# Fitting a helical minibinder to the loops of a pRiA4b Orf3-like protein

The surface covered by this binder was made of loops, where aromatic and other nonpolar side chains sat among acidic residues, histidines and exposed backbone. It belonged to a bacterial target, the plasmid pRiA4b Orf3-like domain-containing protein.

Target sequence: MGVSRPVSITAPGQKPEVLKAPSKSSKSKATVYQLKITLADIKPPVWRRVEVKDCTLTKLHEIVQIVMGWDGYHLWAFEIGGEQYGEDPDGEMDMESSRKFKLSQVVQAGVKKFVYTYDFGDHWEHVIHVEKVLDADPQVKYPRCVKGSRACPPEDCGGAWGYGDFLAAIQNPTHESHEEMLEWVGGGFDPEAFHIEAVNKKLATVR

Starting binder sequence: SEEEIRRLQEEFAALFREKLRLMAQFYGAFRRLAETGEPRYAREAARLPRQIRRLELQMSDVYQQIKEVKAQ

Predicted structure:
Amino acid sequence: MGVSRPVSITAPGQKPEVLKAPSKSSKSKATVYQLKITLADIKPPVWRRVEVKDCTLTKLHEIVQIVMGWDGYHLWAFEIGGEQYGEDPDGEMDMESSRKFKLSQVVQAGVKKFVYTYDFGDHWEHVIHVEKVLDADPQVKYPRCVKGSRACPPEDCGGAWGYGDFLAAIQNPTHESHEEMLEWVGGGFDPEAFHIEAVNKKLATVR
Amino acid sequence: SEEEIRRLQEEFAALFREKLRLMAQFYGAFRRLAETGEPRYAREAARLPRQIRRLELQMSDVYQQIKEVKAQ
């Protein structure tokens, strides 16, 4: 057994071709990946547990956006083995195309955890943990969210620091920005809410 | 290297303020387009995403530099 292969997406000093060459275009219909997606730097943690079939990293990005409840207006990237994967609309980034790589390739390379960053200003880092590799259940429609905790911070709230300030403003009626922030967020925000049925309804659109 | 970190944090904050300004223009252009149907707002909304993305790339570079200095 080749203990060093595939050992990493990227190692220090290696060339960017870290994932195995794309395998045949055939689908892995029988395989489902259980992923835990945890938003870093927020306590208690905001997280989602999802079950997904094999898909491109572009599709995985779409799934993450849905389960977090964001609108996708900002740059994003996966970091896997020290290499970045995403979409480069202006040709100004040094990254691999997320359309060319599949989650199965990441898992086959032995990667158990990788990073997804959304919005390079607010800098929302997520740790994605590959928890299980399962056989697909023919009675289940994938992708699906199976559990989650807490509301995701609102889009454009200013990252972890801005979120703290936002919560302080909306939770204190005497705060000078209280009314402005409530109006900005649409009248209310419950940091503990997670509505799994609504998330799964939205996930049906990317099946 | 605490002074270097502070300088980089100030640079990041300046870029962030400019991003917020552009985001406000972007959302405002969408709102005015929906309200009026005037093509100039569609052109404005189409123009701003590239500028915002370039700021995000600059912010990413500064963020990485901060991380590297702190790791020393």

The 72-residue binder met these loops with two helices. Each variant was built on the best design so far, the working design, and compared with it. All structures and binding outcomes here are computed predictions, with no experimental measurements behind them.

## F30L + Y63R

The predicted effect of F30L + Y63R on binding was strongly positive. On helix 1, L30 reached target Y73, where phenylalanine had made no stable contact. On helix 2, R63 kept tyrosine's packing against target H123 and added hydrogen bonds to the backbone of target F120 and G121, a natural job for arginine's long, donor-rich side chain. Either change could have driven the gain, and both entered the working design.

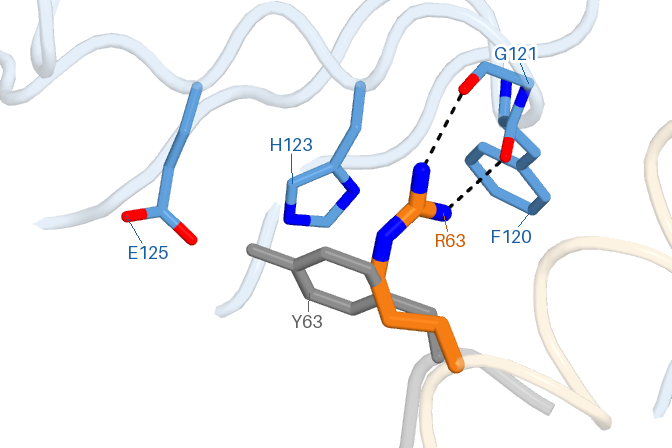
Y63R beside target F120, G121 and H123, with the old side chain gray, the new one orange and target residues blue. These views use one predicted model apiece and draw its polar contacts as dashes; the text counts only contacts that most of the models share.

## R53M + E56Q

The binder with R53M + E56Q was predicted to underperform the working design by a wide margin. On helix 2, M53 still touched target L75 but lost arginine's packing against target P89 and its salt bridge to target D90. Q56 preserved glutamate's hydrogen bonds, although a neutral amide may accept them less strongly. Both mutations removed a charge, and their costs could not be separated.

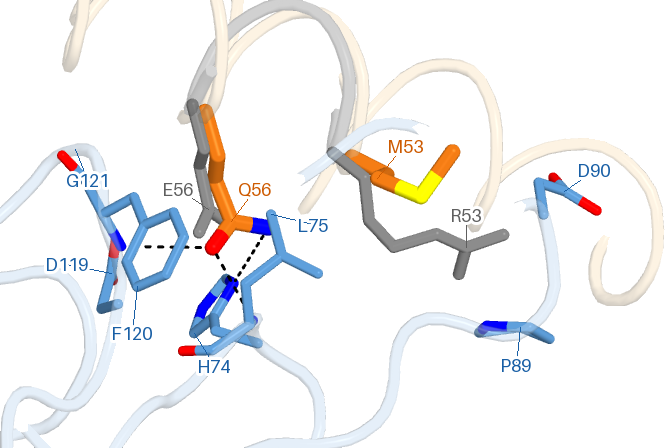
R53M and E56Q among target H74, L75, P89, D90 and F120.

## M59V + R63Q

The computed effect of M59V + R63Q on binding, judged against the working design, was a reduction. V59, on helix 2, rested against target G121 as methionine had. Q63 made a hydrogen bond to target H123 but gave up those to the backbone of target F120 and G121, which seems the likelier source of the loss.

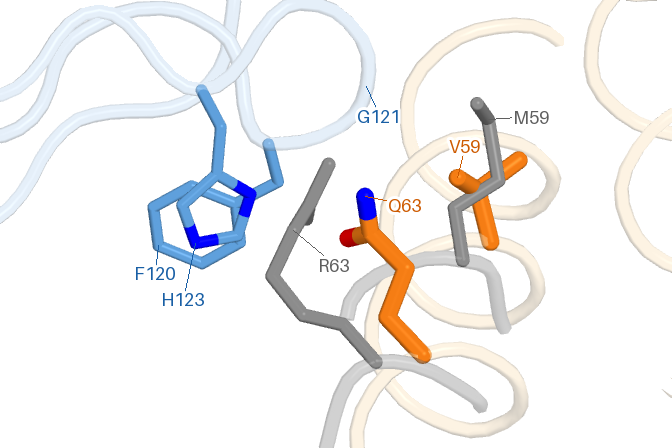
M59V and R63Q near target F120, G121 and H123.

## L30W + R53Y

Given L30W + R53Y, the binder was expected to bind the target far worse. W30 lost leucine's contact with target Y73; like the original phenylalanine, it may have been the wrong shape for this spot. Y53 lay against target H74 and L75, but its neutral ring could not replace the salt bridge to target D90.

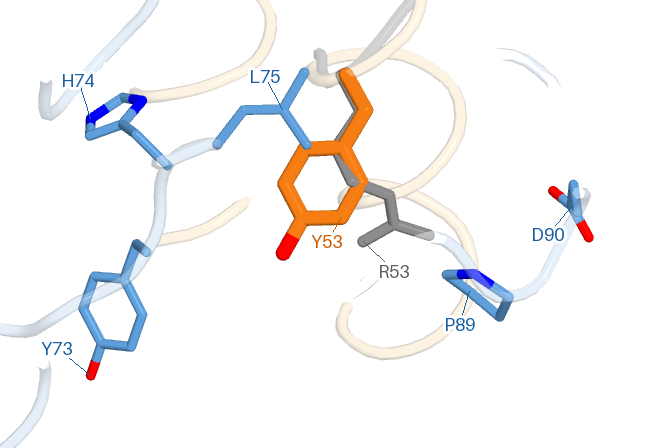
R53Y with target Y73, H74, L75, P89 and D90.

## L57A + R63L

The modelled effect of L57A + R63L on binding was strongly negative. In the working design, L57 on helix 2 nestled against a nonpolar patch formed by target L75, M93 and F120. Alanine would cover little of it, and a leucine side chain at 63 cannot donate hydrogen bonds. The variant could not be placed reliably on the target, so these explanations rest on the old contacts alone.

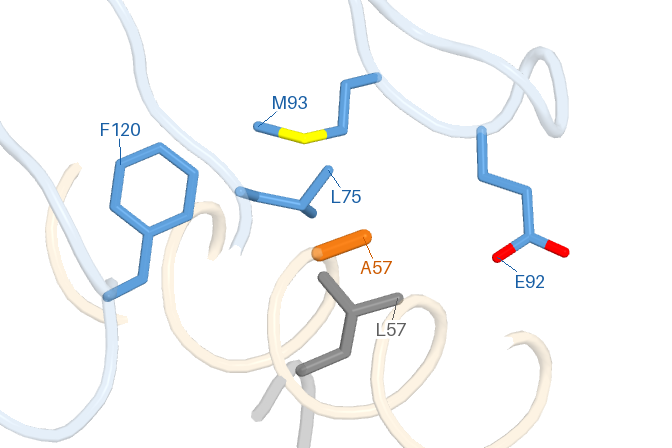
L57A with target L75, M93 and F120.

## L57V + R63Q

The binder with L57V + R63Q fell short of the working design in predicted binding. The shorter V57 reached target M93 but no longer L75 or F120, and Q63 found no lasting partner. Being nonpolar may not be enough at binder position 57 without leucine's reach, though the loss of R63 could also account for the result.

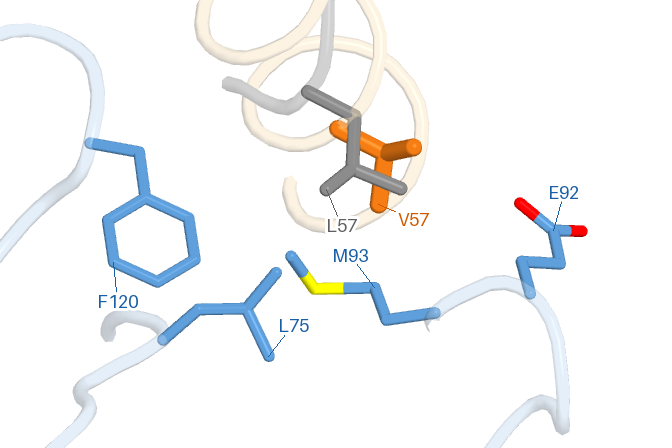
L57V beside target L75, M93 and F120.

## Y27R + P49L + R53H

The predicted effect of Y27R + P49L + R53H on binding, relative to the working design, was an improvement. On helix 1, Y27 had touched target Y73 and hydrogen-bonded to target D156; the positive R27 formed salt bridges with target D71 and D156. On helix 2, L49 met target Y73, which proline had not engaged.

H53 gave up target P89 and D90, instead lying against target H74 and L75 and hydrogen-bonding to the backbone of target Y73. The D90 salt bridge was apparently dispensable in this combination. All three mutations were carried forward and share the credit.

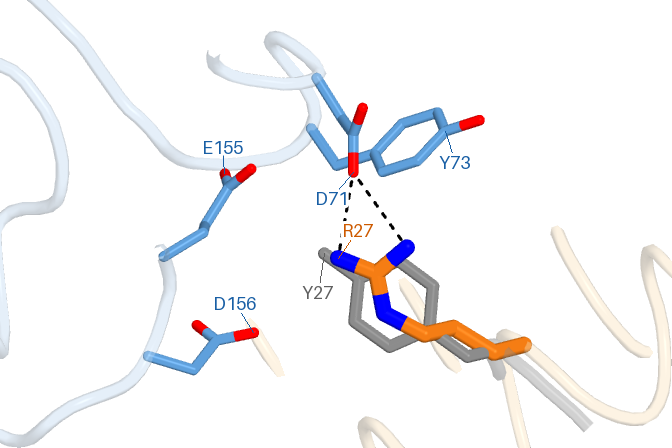
Y27R among target D71, Y73, E155 and D156.

## E56M + Q64M

With E56M + Q64M, the binder was expected to bind much more weakly. M56 kept glutamate's packing but lost its hydrogen bonds to target H74 and the backbone of target L75 and F120. Those bonds probably outweighed any relief from removing a negative charge near target D119. Farther along helix 2, M64 dropped glutamine's contact with target R5.

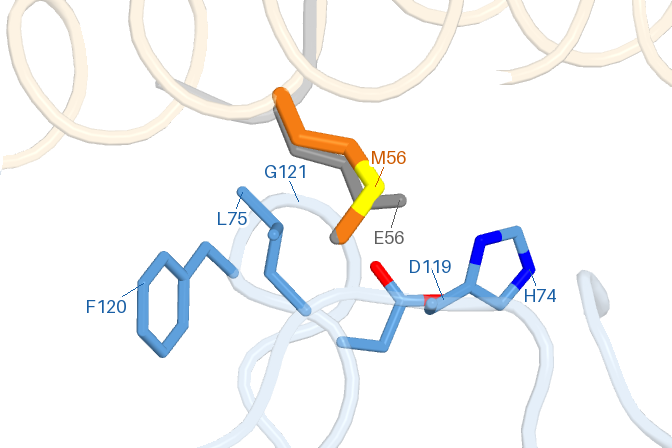
E56M with target H74, L75, D119 and F120.

## E56M + V62I

The computed effect of E56M + V62I on binding was strongly negative. Binder position 62, on helix 2, made no steady contact as either valine or isoleucine, while M56 again packed without hydrogen bonding. Two large losses with different companion mutations pointed to E56M as the probable cause, although it was never tried alone.

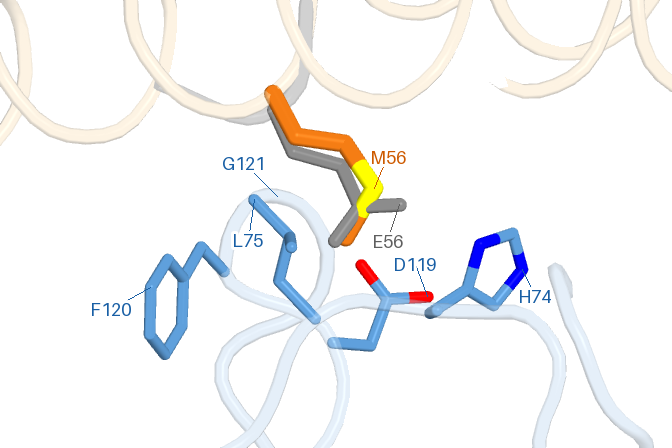
E56M near target H74, L75, F120 and G121.

## L30W + R63T

The binder with L30W + R63T was predicted to fall far behind the working design. W30 only grazed target Y73, so extra bulk again bought no extra packing. The short T63 lost arginine's hold on target F120, G121 and H123, suggesting that a polar group here also needs length.

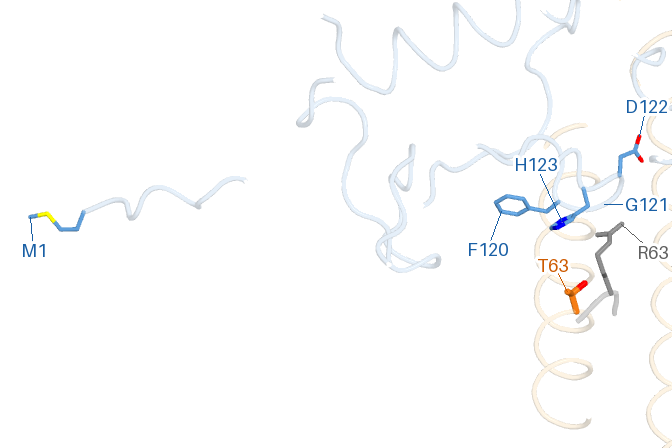
R63T beside target F120, G121, D122 and H123.

## K19H + H53I + S60L

Against the working design, the modelled effect of K19H + H53I + S60L on binding was a large reduction. K19, on helix 1, had formed salt bridges with target D119 and D122, which the shorter, mostly neutral histidine merely brushed. I53 kept target L75 but lost target H74 and the backbone hydrogen bond to target Y73. On helix 2, L60 packed against target F120 more fully than serine had, evidently without offsetting the losses.

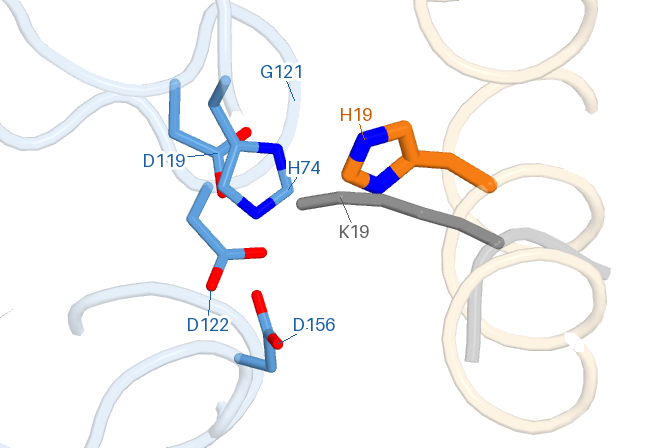
K19H near target H74, D119, G121 and D122.

## K19N + R27V + D61P

Given K19N + R27V + D61P, the binder was predicted to bind far worse. Each mutation removed salt bridging: N19 to target D119 and D122, V27 to target D71 and D156, and P61 to target R5. Proline may also have distorted helix 2, where nearby R63 lost its hydrogen bond to the backbone of target F120.

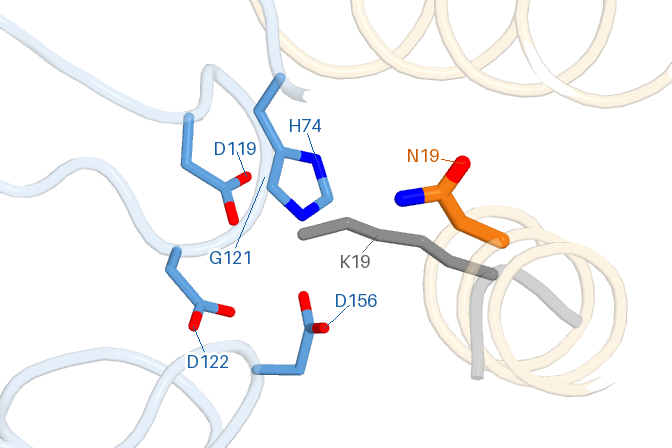
K19N with target H74, D119 and D122.

## L20M + F26I

The predicted effect of L20M + F26I on binding was strongly negative. Both sat on helix 1. M20 scarcely reached target D156, against which leucine had rested, and I26 lost phenylalanine's contact with target Y73. Binder R27 also lost its bridge to target D71, and binder H53 its packing against target H74, so the disturbance may have spread across both helices.

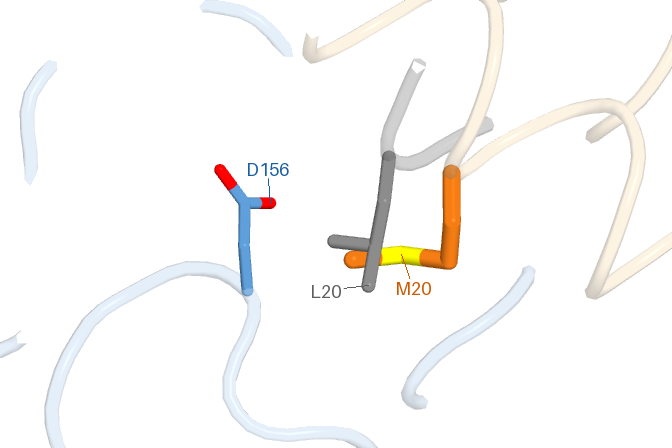
L20M beside target D156.

## F16R + F26V

The binder with F16R + F26V was predicted to outbind the working design. On helix 1, F16 had lain against target C157 and G158. R16 instead formed a salt bridge with target D122 and a hydrogen bond to the backbone of target D156, plausibly a better match for these acidic loops.

V26 lost contact with target Y73, but binder M23 picked it up. Losing F26 was therefore tolerable here, which cast some suspicion on L20M in the previous variant. Both new mutations joined the working design.

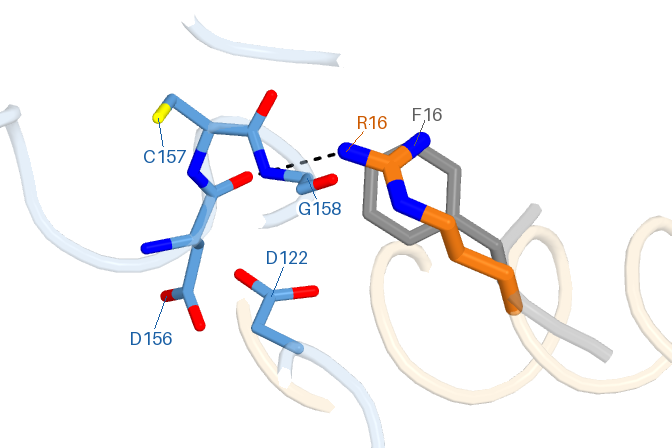
F16R among target D122, D156, C157 and G158.

## I52Q + E56I

The computed effect of I52Q + E56I on binding, compared with the working design, was a large reduction. The binder shifted on the target. On helix 2, I52 had only skimmed target H74, whereas Q52 hydrogen-bonded to the backbone of target D156. I56 lay against target D156 and W184, having lost all of glutamate's hydrogen bonds, which may have helped hold the binder in position.

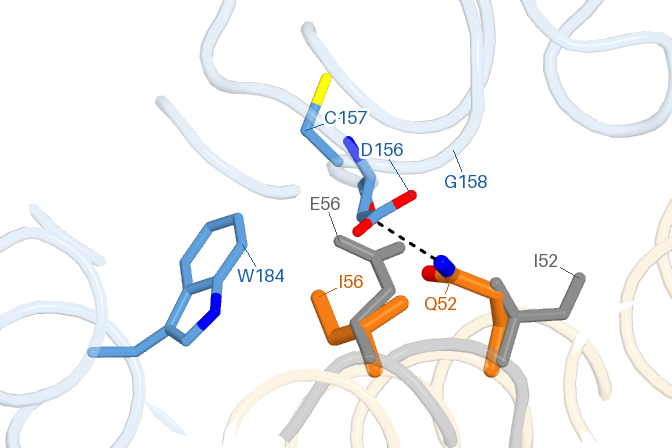
I52Q and E56I near target D156, C157, G158 and W184, with the old binder laid onto the new pose.

## V26F + E38D + R40E

With V26F + E38D + R40E, the binder was expected to bind about as well as before. F26 regained target Y73 and binder R27 regained target D71, but binder M23 let go of target Y73 and binder K19 of target D122, changes that may have cancelled out. Binder positions 38, in a loop, and 40, on helix 2, had no steady target contact before or after. The working design stayed unchanged.

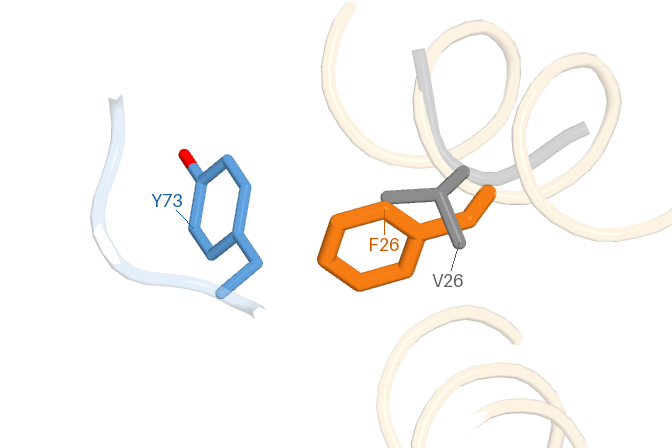
V26F beside target Y73.

## The design with F16R + F26V + Y27R + F30L + P49L + R53H + Y63R

The best design overall carried these seven mutations. Its interface was modelled with confidence, and it was predicted to bind far better than the start.

Final binder sequence: SEEEIRRLQEEFAALRREKLRLMAQVRGALRRLAETGEPRYAREAARLLRQIHRLELQMSDVRQQIKEVKAQ

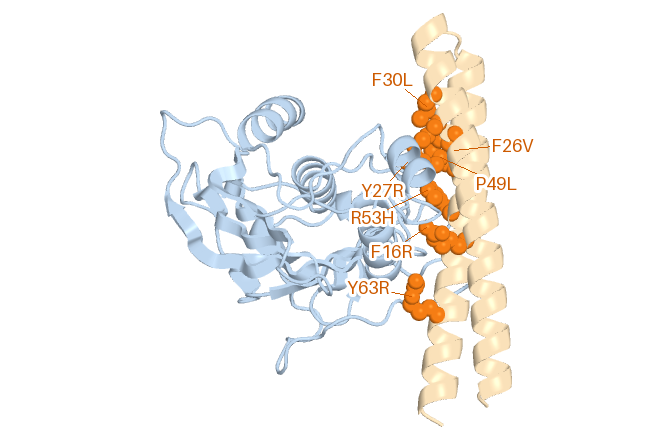
The whole final complex, with the target pale blue, the binder pale orange and side chains that differ from the start as orange spheres.

## What this target wants from a binder

On helix 1, the predictions favored long, positive side chains facing the acidic loops: R16, K19 and R27, which between them paired with target D119, D122 and D156. They also favored medium-sized nonpolar residues, with binder M23, L30 and L49 around target Y73, binder L20 against target D156, and binder L57 spanning target L75, M93 and F120.

On helix 2, the favored polar residues all hydrogen-bonded to the target's exposed backbone: histidine at 53, glutamate at 56 despite nearby target D119, and arginine at 63.

Because mutations always came in groups, advice on single positions remains an inference. Within that limit, the predictions argued against replacing binder E56 or R63, neutralizing K19, shortening L57, placing tryptophan at 30 or a purely nonpolar residue at 53, and introducing proline at 61.